Nanobody design against a DUF6171 family protein

The target was a DUF6171 family protein from Bacillaceae: MTCRTCQQKKSFTVEEAAALVADQLALEPVLAEEETVSARLAICSACPSLTADHTCAHCGCFVVFRASLPDKRCPYPDGDRWQRL

The starting binder was a nanobody, numbered sequentially along its chain: QVQLVESGGGLVQAGGSLRLSCAASGRIDSNDLMGWFRQAPGKEREFVAAIFRKKDSTYYADSVKGRFTISRDNAKNTVYLQMNSLKPEDTAVYYCAALDLRRTLRGPFLTFYWGQGTQVTVSS

A model of the two together, with the target as the first chain:
């Protein structure tokens, strides 16, 4: 499943980004458990590829959105950093 | 707002042990993840260990598994990091952190609180 925010190159205001993430998450039939999301986001918070806009430099997704998707992996080139939990 | 205060850092010989503490004050959601990160000079900040306030679920970086143990005392709003079998490569500033998951899930940005850090130096 592709990240829909990854296809947009324009920067967003905080309010626009929040609305976009909320709208996209509302369309997902299944979300990851809160423990899983929290552990994934802890990894992302220290990742060198986390941008100032809180997106991952490798996929362009807001990390809050991607971490919430149960079937997604971390896109880090040297290996899935979430798997090391 | 959450305030985090680390303590317990210091100088220790390789093979030794230290116990870090992180006291949290302010509003902390019951679902929040608390944990430890570290940053050595010239290196990027890296994840060390984390624990949930509500559950005994724990997570460790591969480099510390079997040597470090994270625990909590919810009555004191405190998490601990017991560091055993310390190696010179464990030398770093250790930061306590807390994730406000509820606020994070409502926006696009991580709401992550950081302590000021405590130095751990492991000599050979």
């Amino acid at each position: 499943m592709t990240c829909r925010t990854c296809q947009q190159k324009k920067s967003f205001t905080v309010e626009e980004a929040a609305a976009l993430v909320a709208d996209q998450l509302a369309l997902e039939p299944v979300l990851a458990e809160e423990e899983t999301v929290s552990a994934r986001l802890a990894i992302c918070s220290a990742c060198p590829s986390l941008t100032a806009d809180h997106t991952c430099a490798h996929c362009g997704c807001f990390v809050v959105f991607r971490a919430s998707l149960p079937d997604k992996r971390c896109p880090y080139p040297d290996g899935d950093r979430w798997q090391r939990l | 707002q959450v305030q985090l205060v680390e303590s317990g850092g210091g100088l220790v010989q390789a093979g030794g042990s230290l116990r870090l503490s992180c006291a949290a004050s302010g509003r902390i959601d019951s679902n929040d993840l608390m944990g430890w990160f570290r940053q050595a000079p010239g290196k990027e900040r890296e994840f060390v260990a984390a624990i949930f306030r509500k559950k005994d679920s724990t997570y460790y970086a591969d480099s510390v598994k079997g040597r470090f143990t994270i625990s909590r005392d919810n009555a004191k709003n405190t998490v601990y990091l017991q560091m055993n079998s310390l190696k010179p490569e464990d030398t770093a500033v250790y930061y306590c952190a807390a994730l406000d998951l509820r606020r994070t899930l409502r926006g696009p940005f991580l709401t992550f609180y950081w302590g000021q850090g405590t130095q751990v130096t492991v000599s050979s």

All structures, and all judgments of whether a swap helped, hurt or preserved binding, were computed rather than measured.

The starting binder was the first template, the best design so far on which swaps were made. The first variant changed its Lys55 to Arg and Phe109 to Leu. Lys55, in CDR2, had formed a salt bridge with target Glu35, and Phe109, in CDR3, had rested against target Val14, Asp53 and His54. The prediction was a worse binder. No reliable bound structure emerged, and neither swap could be blamed alone.

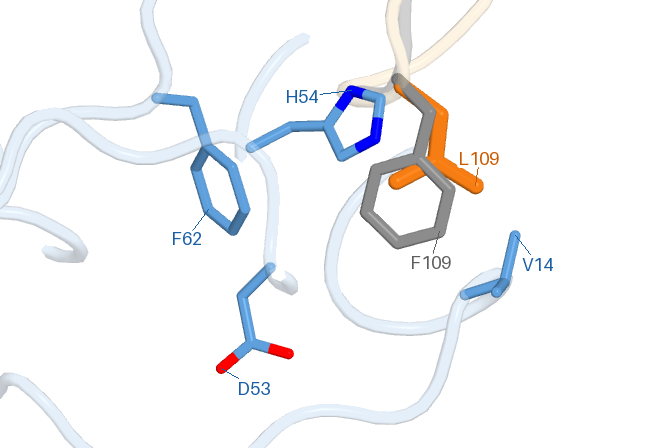
Phe109 to Leu beside target Val14, Asp53, His54 and Phe62, with the old side chain gray, the new one orange and target residues blue. Each close-up shows one of several predicted models, with close polar atoms joined by dashes; the text goes by what most predictions agree on, which may be fewer bonds.

Leu99 to Val and Phe112 to Leu altered CDR3, where Leu99 had touched target Ser38 and Phe112 had covered target Ala42 and Ser45. Binding was expected to decrease relative to the template. The new contacts were uncertain, though smaller side chains may have covered this target helix less well.

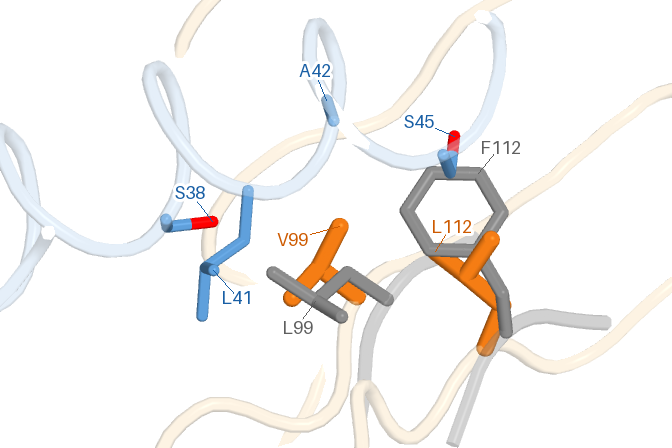
Phe112 to Leu and Leu99 to Val beside target Ser38, Leu41, Ala42 and Ser45.

Gly107 to Trp replaced a CDR3 residue that had only grazed target Ala18 and Val64. Applied to the template, the swap was predicted to disfavor binding. The binder could not be placed reliably, perhaps because the loop had no room for so large a ring.

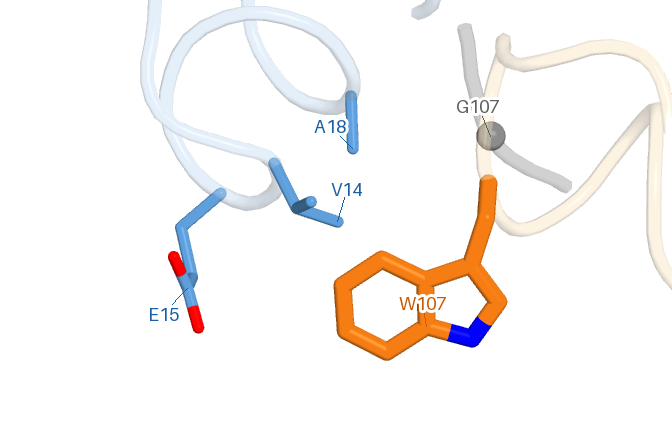
Gly107 to Trp near target Val14, Glu15 and Ala18.

Thr104 to Val changed a CDR3 residue in faint contact with target Leu41 and Val64. Upon this swap, the complex was predicted to form less readily, and its geometry was unclear. Valine resembles threonine in shape but lacks the hydroxyl, which may have helped organize the loop.

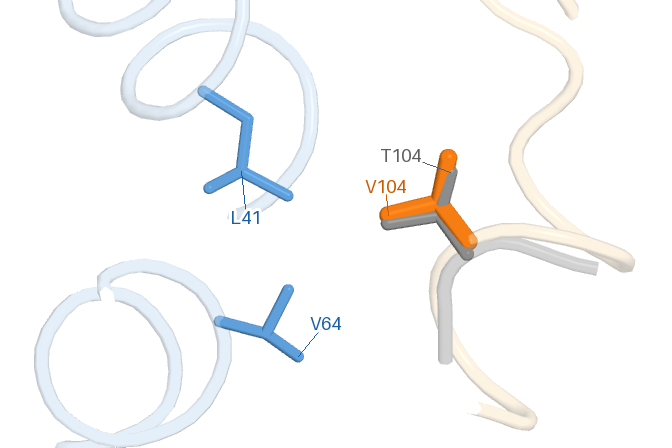
Thr104 to Val near target Leu41 and Val64.

Leu33 to Gln in CDR1 came with Pro108 to Glu in CDR3. The leucine had leaned on target Ser38, and the proline on target Ala17, Ala18 and Phe62. The pair was evaluated for its effect on binding, and the computed call was unfavorable. Both swaps put polar groups where nonpolar ones had made contact, but without a dependable structure the cause stayed open.

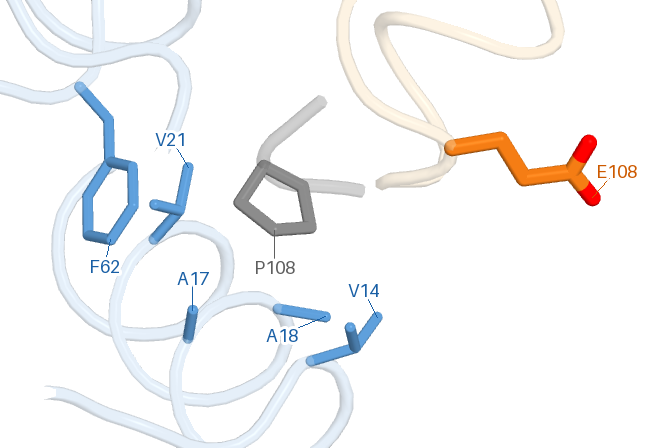
Pro108 to Glu, laid onto the earlier design's pose, near target Ala17, Ala18 and Phe62.

The next variant combined Phe52 to Tyr with Leu110 to Gly. Phe52, in CDR2, had lain against target Glu35 and Ser38. Leu110, in CDR3, had nestled among target Leu41, Ser45, His54 and Val63, with a backbone hydrogen bond to that histidine. With these modifications, predicted affinity fell. No clear binding mode remained to show which swap was responsible.

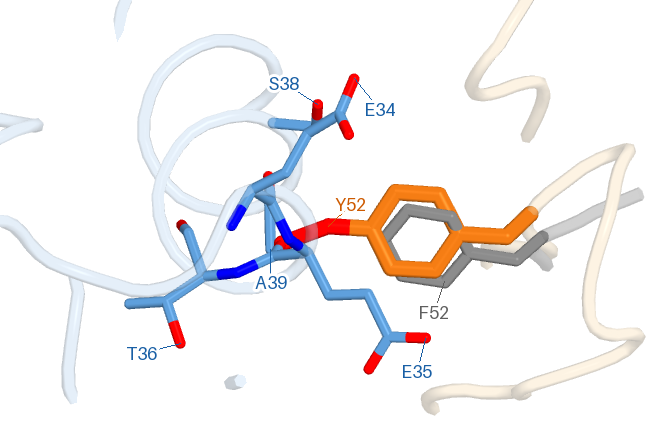
Phe52 to Tyr beside target Glu34, Glu35, Ser38 and Ala39.

Thr104 to Asn revisited the position lying loosely by target Leu41 and Val64. The modelled result was a worse binder, with no settled placement. Since both a nonpolar and a polar replacement had lost ground, threonine's combination of branching and a hydroxyl may have suited the loop.

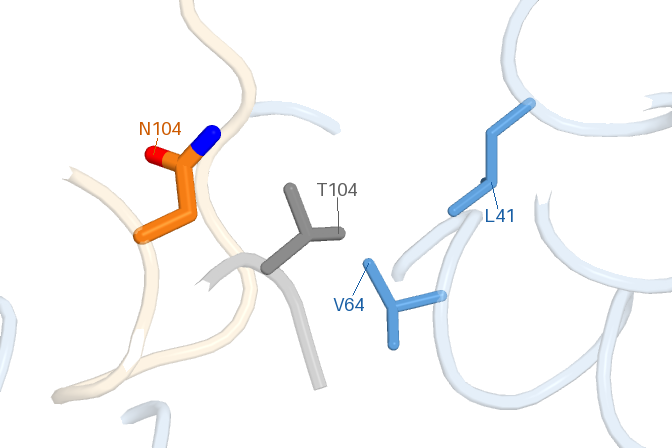
Thr104 to Asn near target Leu41 and Val64.

Leu110 to Gly was then made alone, removing the side chain held by target Leu41, Ser45, His54 and Val63. Binding was expected to weaken relative to the template. The complex was poorly defined, but this swap was evidently harmful by itself, probably because it emptied a largely hydrophobic site and loosened the backbone.

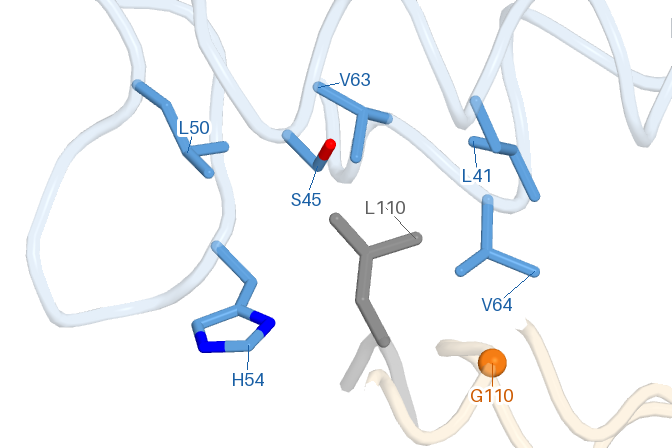
Leu110 to Gly, laid onto the earlier design's pose, among target Leu41, Ser45, His54 and Val63.

Phe109 to Leu and Leu110 to Asp changed neighbors that had both contacted target His54. Applied together, they disfavored binding in the prediction. No trustworthy contacts could be read, although burying a carboxylate beside target Leu41 and Val63 would plausibly be costly.

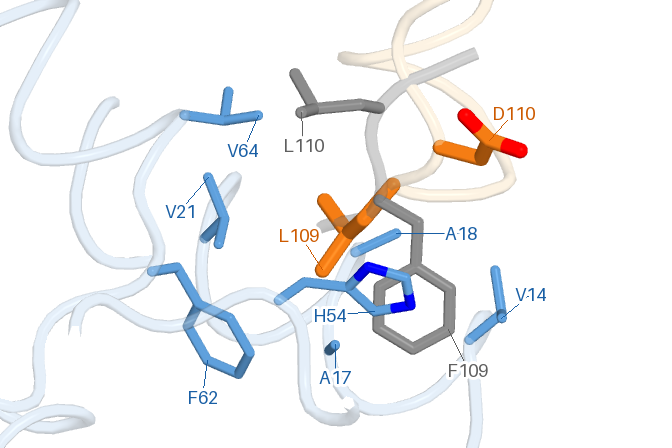
Phe109 to Leu and Leu110 to Asp near target Val14, Ala18, His54, Phe62 and Val64.

Leu99 to Gly removed the side chain that had met target Ser38. Upon this swap, the complex was predicted to form about as readily as before. Gly99 made no lasting contact and the binder shifted, losing the salt bridge from Lys55 to target Glu35 and gaining one from Arg103 to target Glu34. Such exchanges may have balanced out. The starting design remained the template.

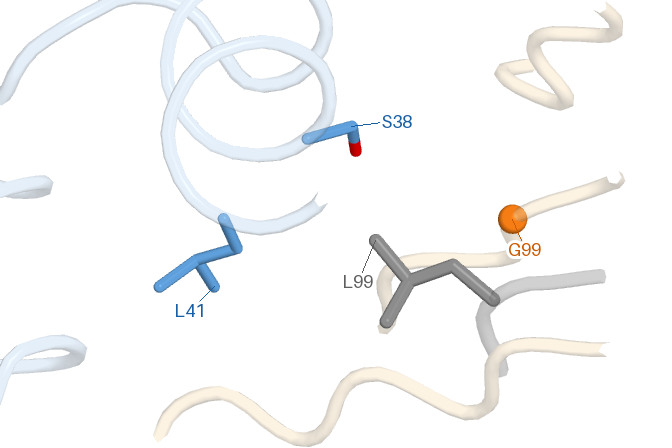
Leu99 to Gly beside target Ser38 and Leu41.

Phe52 to Thr was paired with Pro108 to Ile. The ring had contacted target Glu35 and Ser38, and the proline target Ala17, Ala18 and Phe62. The computed verdict on binding was unfavorable. With the binder's position uncertain, the contacts offered no explanation.

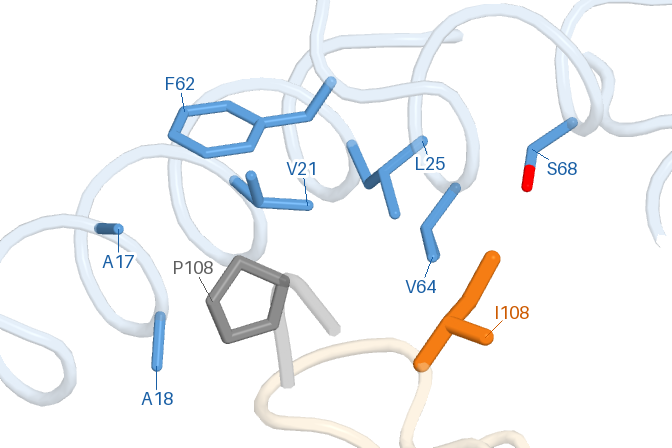
Pro108 to Ile, laid onto the earlier design's pose, near target Ala17, Ala18, Val21 and Phe62.

Phe52 to Met and Ser57 to Thr both lay in CDR2, where Phe52 had met target Glu35 and Ser38, and Ser57 had hydrogen-bonded to the same glutamate. Through these swaps, predicted affinity rose greatly. Met52 settled against target Ser38 and Ala39, while Thr57 held no steady contact. Binder Leu33 moved from target Ser38 to Ala42, and in the framework Phe47 gained target Ser45 and Ala46 as Phe37 lost target Ala42 and Ala46. Flexible methionine may have fitted the helix better than a rigid ring, though neither swap was tested alone. This variant became the template.

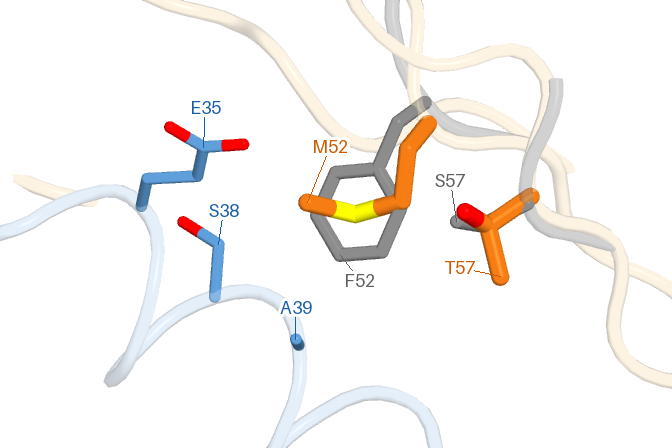
Phe52 to Met and Ser57 to Thr, with the old binder laid onto the new pose, beside target Glu35, Ser38 and Ala39.

Leu105 to Gln and Phe112 to Tyr followed in CDR3. In this template Leu105 had brushed target Leu25, Val37, Val64 and Ser68, and Phe112 had just reached target Ser45. The prediction was a far worse binder, with no credible bound arrangement. Both swaps added polarity, but such light contacts did not explain so large a loss.

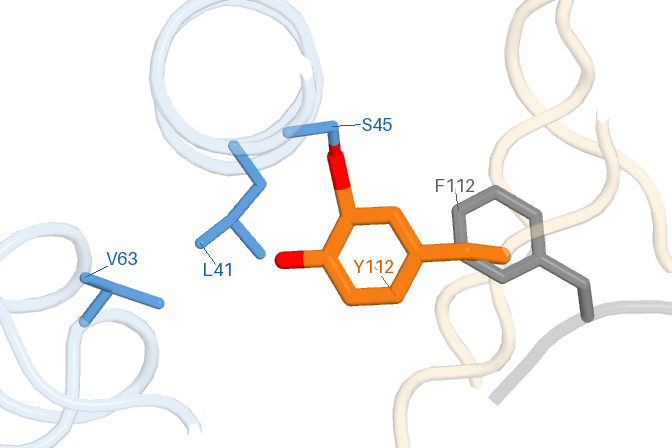
Phe112 to Tyr near target Leu41, Ser45 and Val63.

Asp32 to Asn came with Pro108 to Val. Asp32, in CDR1, had made no consistent contact, while Pro108 still sat on target Ala17, Ala18 and Phe62. Binding was expected to drop sharply relative to the template. The complex was unresolved. Losing proline's backbone constraint may have unsettled this version of the loop, but the effects of the swaps could not be separated.

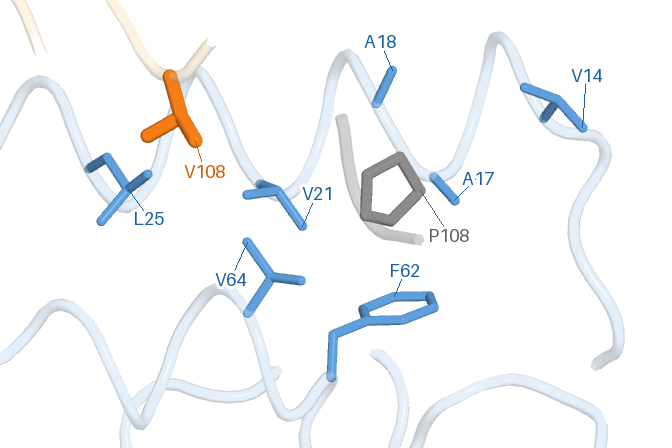
Pro108 to Val, laid onto the earlier design's pose, near target Ala17, Ala18, Val21 and Phe62.

Pro108 to Lys was combined with Leu110 to Tyr. The proline had touched target Ala17, Ala18 and Phe62, and the leucine target Leu41, His54, Val63 and Val64. Applied to the template, the pair was predicted to favor binding. Tyr110 kept the leucine's neighbors and hydrogen-bonded to target His54, whereas Lys108 only skimmed the surface. The binder shifted, returning Leu33 to target Ser38 and Phe37 to target Ala42 and Ala46, while Phe47 gave up its recent gains. Tyrosine may have filled its site more fully, although its contribution was not isolated. Both swaps were carried forward.

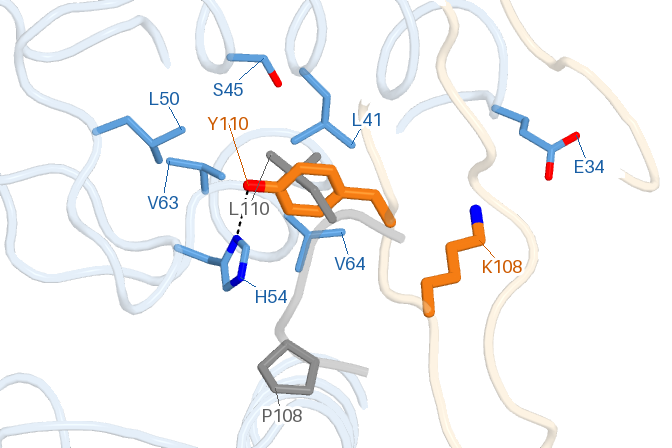
Leu110 to Tyr and Pro108 to Lys with target Glu34, Leu41, His54, Val63 and Val64.

Binder Lys54 to Arg, in CDR2, accompanied Phe109 to Pro. The lysine had no regular partner, while Phe109 had spread across target Val14, Ala17, Ala18, His54 and Val64. Upon these swaps, the complex was predicted to form far less readily. No firm structure resulted. Proline was the likelier cause, since it removed a broad aromatic contact and restricted the backbone.

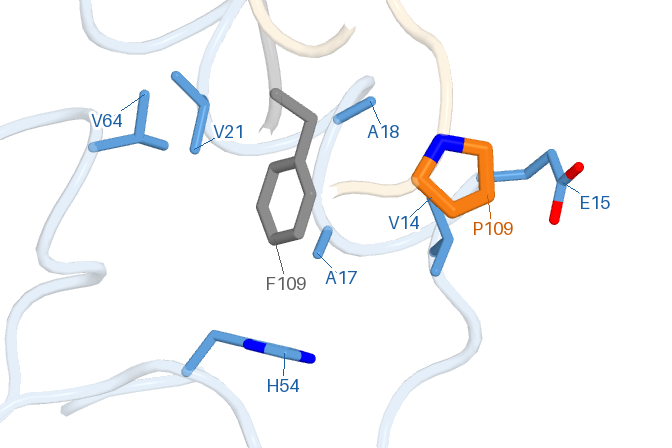
Phe109 to Pro, laid onto the earlier design's pose, near target Val14, Ala17, Ala18, His54 and Val64.

Leu33 to Phe and Leu99 to Ile changed leucines that had shared target Ser38, with the first also reaching target Ala42 and the second target Leu41. Evaluated for binding, the pair received a strongly unfavorable computed call. Both positions kept their partners, with Phe33 adding target Ala39 and Ile99 adding target Ala42, while framework Glu44 lost a salt bridge to target Arg84. These contacts did not readily explain the size of the decline, and showed that touching more residues need not mean a better fit.

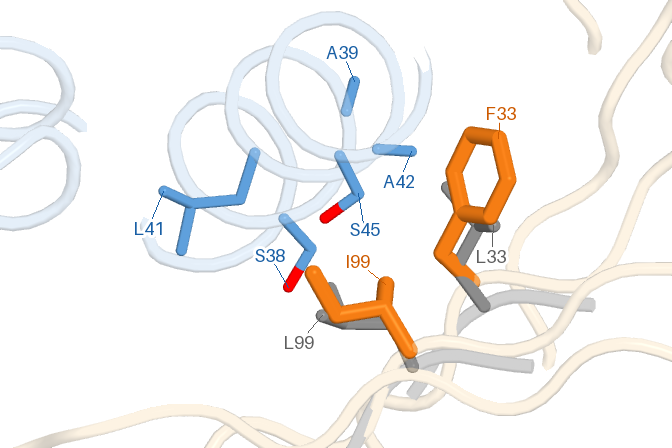
Leu33 to Phe and Leu99 to Ile beside target Ser38, Ala39, Leu41 and Ala42.

Asp32 to Asn was next made alone, on a template in which the aspartate lay close to target Glu34. Through this swap, modelled affinity rose. Asn32 hydrogen-bonded to that glutamate, binder Lys55 came against target Glu35, and binder Leu33 lost target Ala42. A neutral amide of similar size probably turned repulsion between like charges into attraction. The swap joined the template.

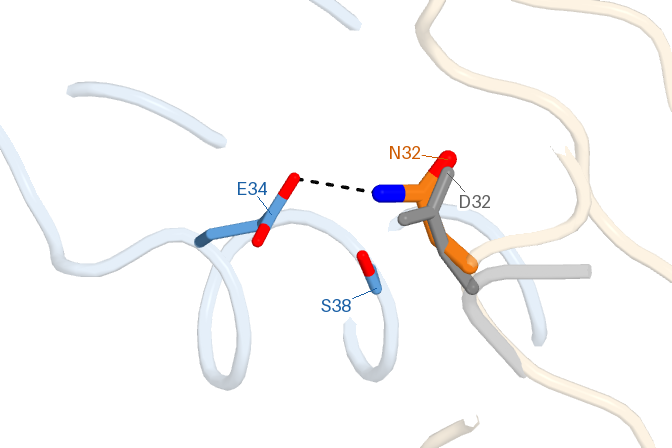
Asp32 to Asn beside target Glu34 and Ser38.

Gly107 to Ser and Lys108 to Val replaced residues that had lightly touched target Ala22 and Ala18, respectively. The prediction was a better binder. Ser107 stayed peripheral, but Val108 fitted against target Val21, Ala22, Leu25 and Val64, and its backbone hydrogen-bonded to that of target Ala18. Among other changes, binder Arg103 gained a hydrogen bond to target Ser68, and binder Glu44 lost its bridge to target Arg84. Valine probably suited this nonpolar patch better than lysine, though serine may have helped shape the loop. Both swaps were kept.

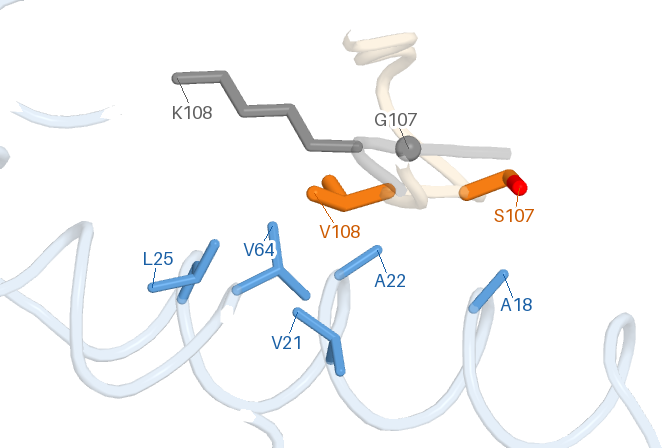
Lys108 to Val and Gly107 to Ser beside target Ala18, Val21, Ala22, Leu25 and Val64.

That variant was the best overall, with a confidently modelled interface and far better predicted binding than the start. It differed from the starting binder in carrying Asn32, Met52, Thr57, Ser107, Val108 and Tyr110.

Its sequence was: QVQLVESGGGLVQAGGSLRLSCAASGRIDSNNLMGWFRQAPGKEREFVAAIMRKKDTTYYADSVKGRFTISRDNAKNTVYLQMNSLKPEDTAVYYCAALDLRRTLRSVFYTFYWGQGTQVTVSS

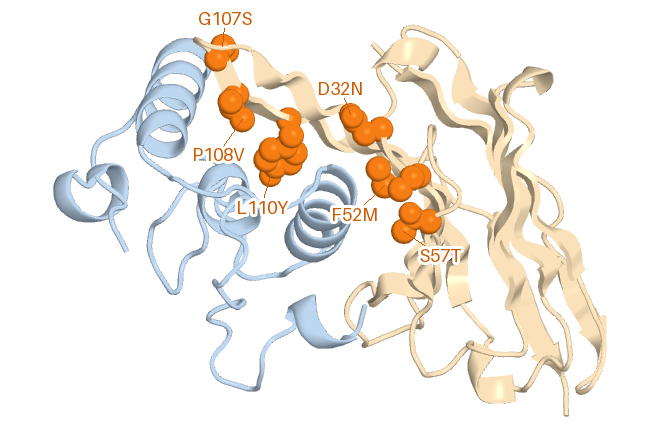
The whole final complex, with the target pale blue, the binder pale orange and side chains that differ from the start as orange spheres.

The predictions favored a largely hydrophobic CDR3 grip. Binder position 110 called for a large side chain against target Leu41, His54, Val63 and Val64, with tyrosine also supplying a hydrogen bond. In the best design, a compact valine at 108 covered the patch around target Val21 and Leu25, and phenylalanines remained at 109 and 112. Context mattered: Asn32 and Val108 together fared far worse on the template with Gly107 and Leu110, yet both belonged to the final design.

Along the target helix from Glu34 to Ala46, the predictions favored a neutral hydrogen-bonding partner at binder position 32, methionine at 52 (tested only with Thr57), and Lys55 opposite target Glu35. Binder Leu33, Leu99, Leu101 and Tyr59, with framework Phe37, Phe47 and Trp114, covered the helix, although glycine was tolerated at 99.

The predictions argued against an acidic residue beside target Glu34, glycine at binder position 110, tryptophan at 107, and valine or asparagine in place of Thr104. Every variant that replaced binder Leu33, Phe109 or Phe112 also fared worse, but those swaps always came in pairs, so the case for preserving each was less certain.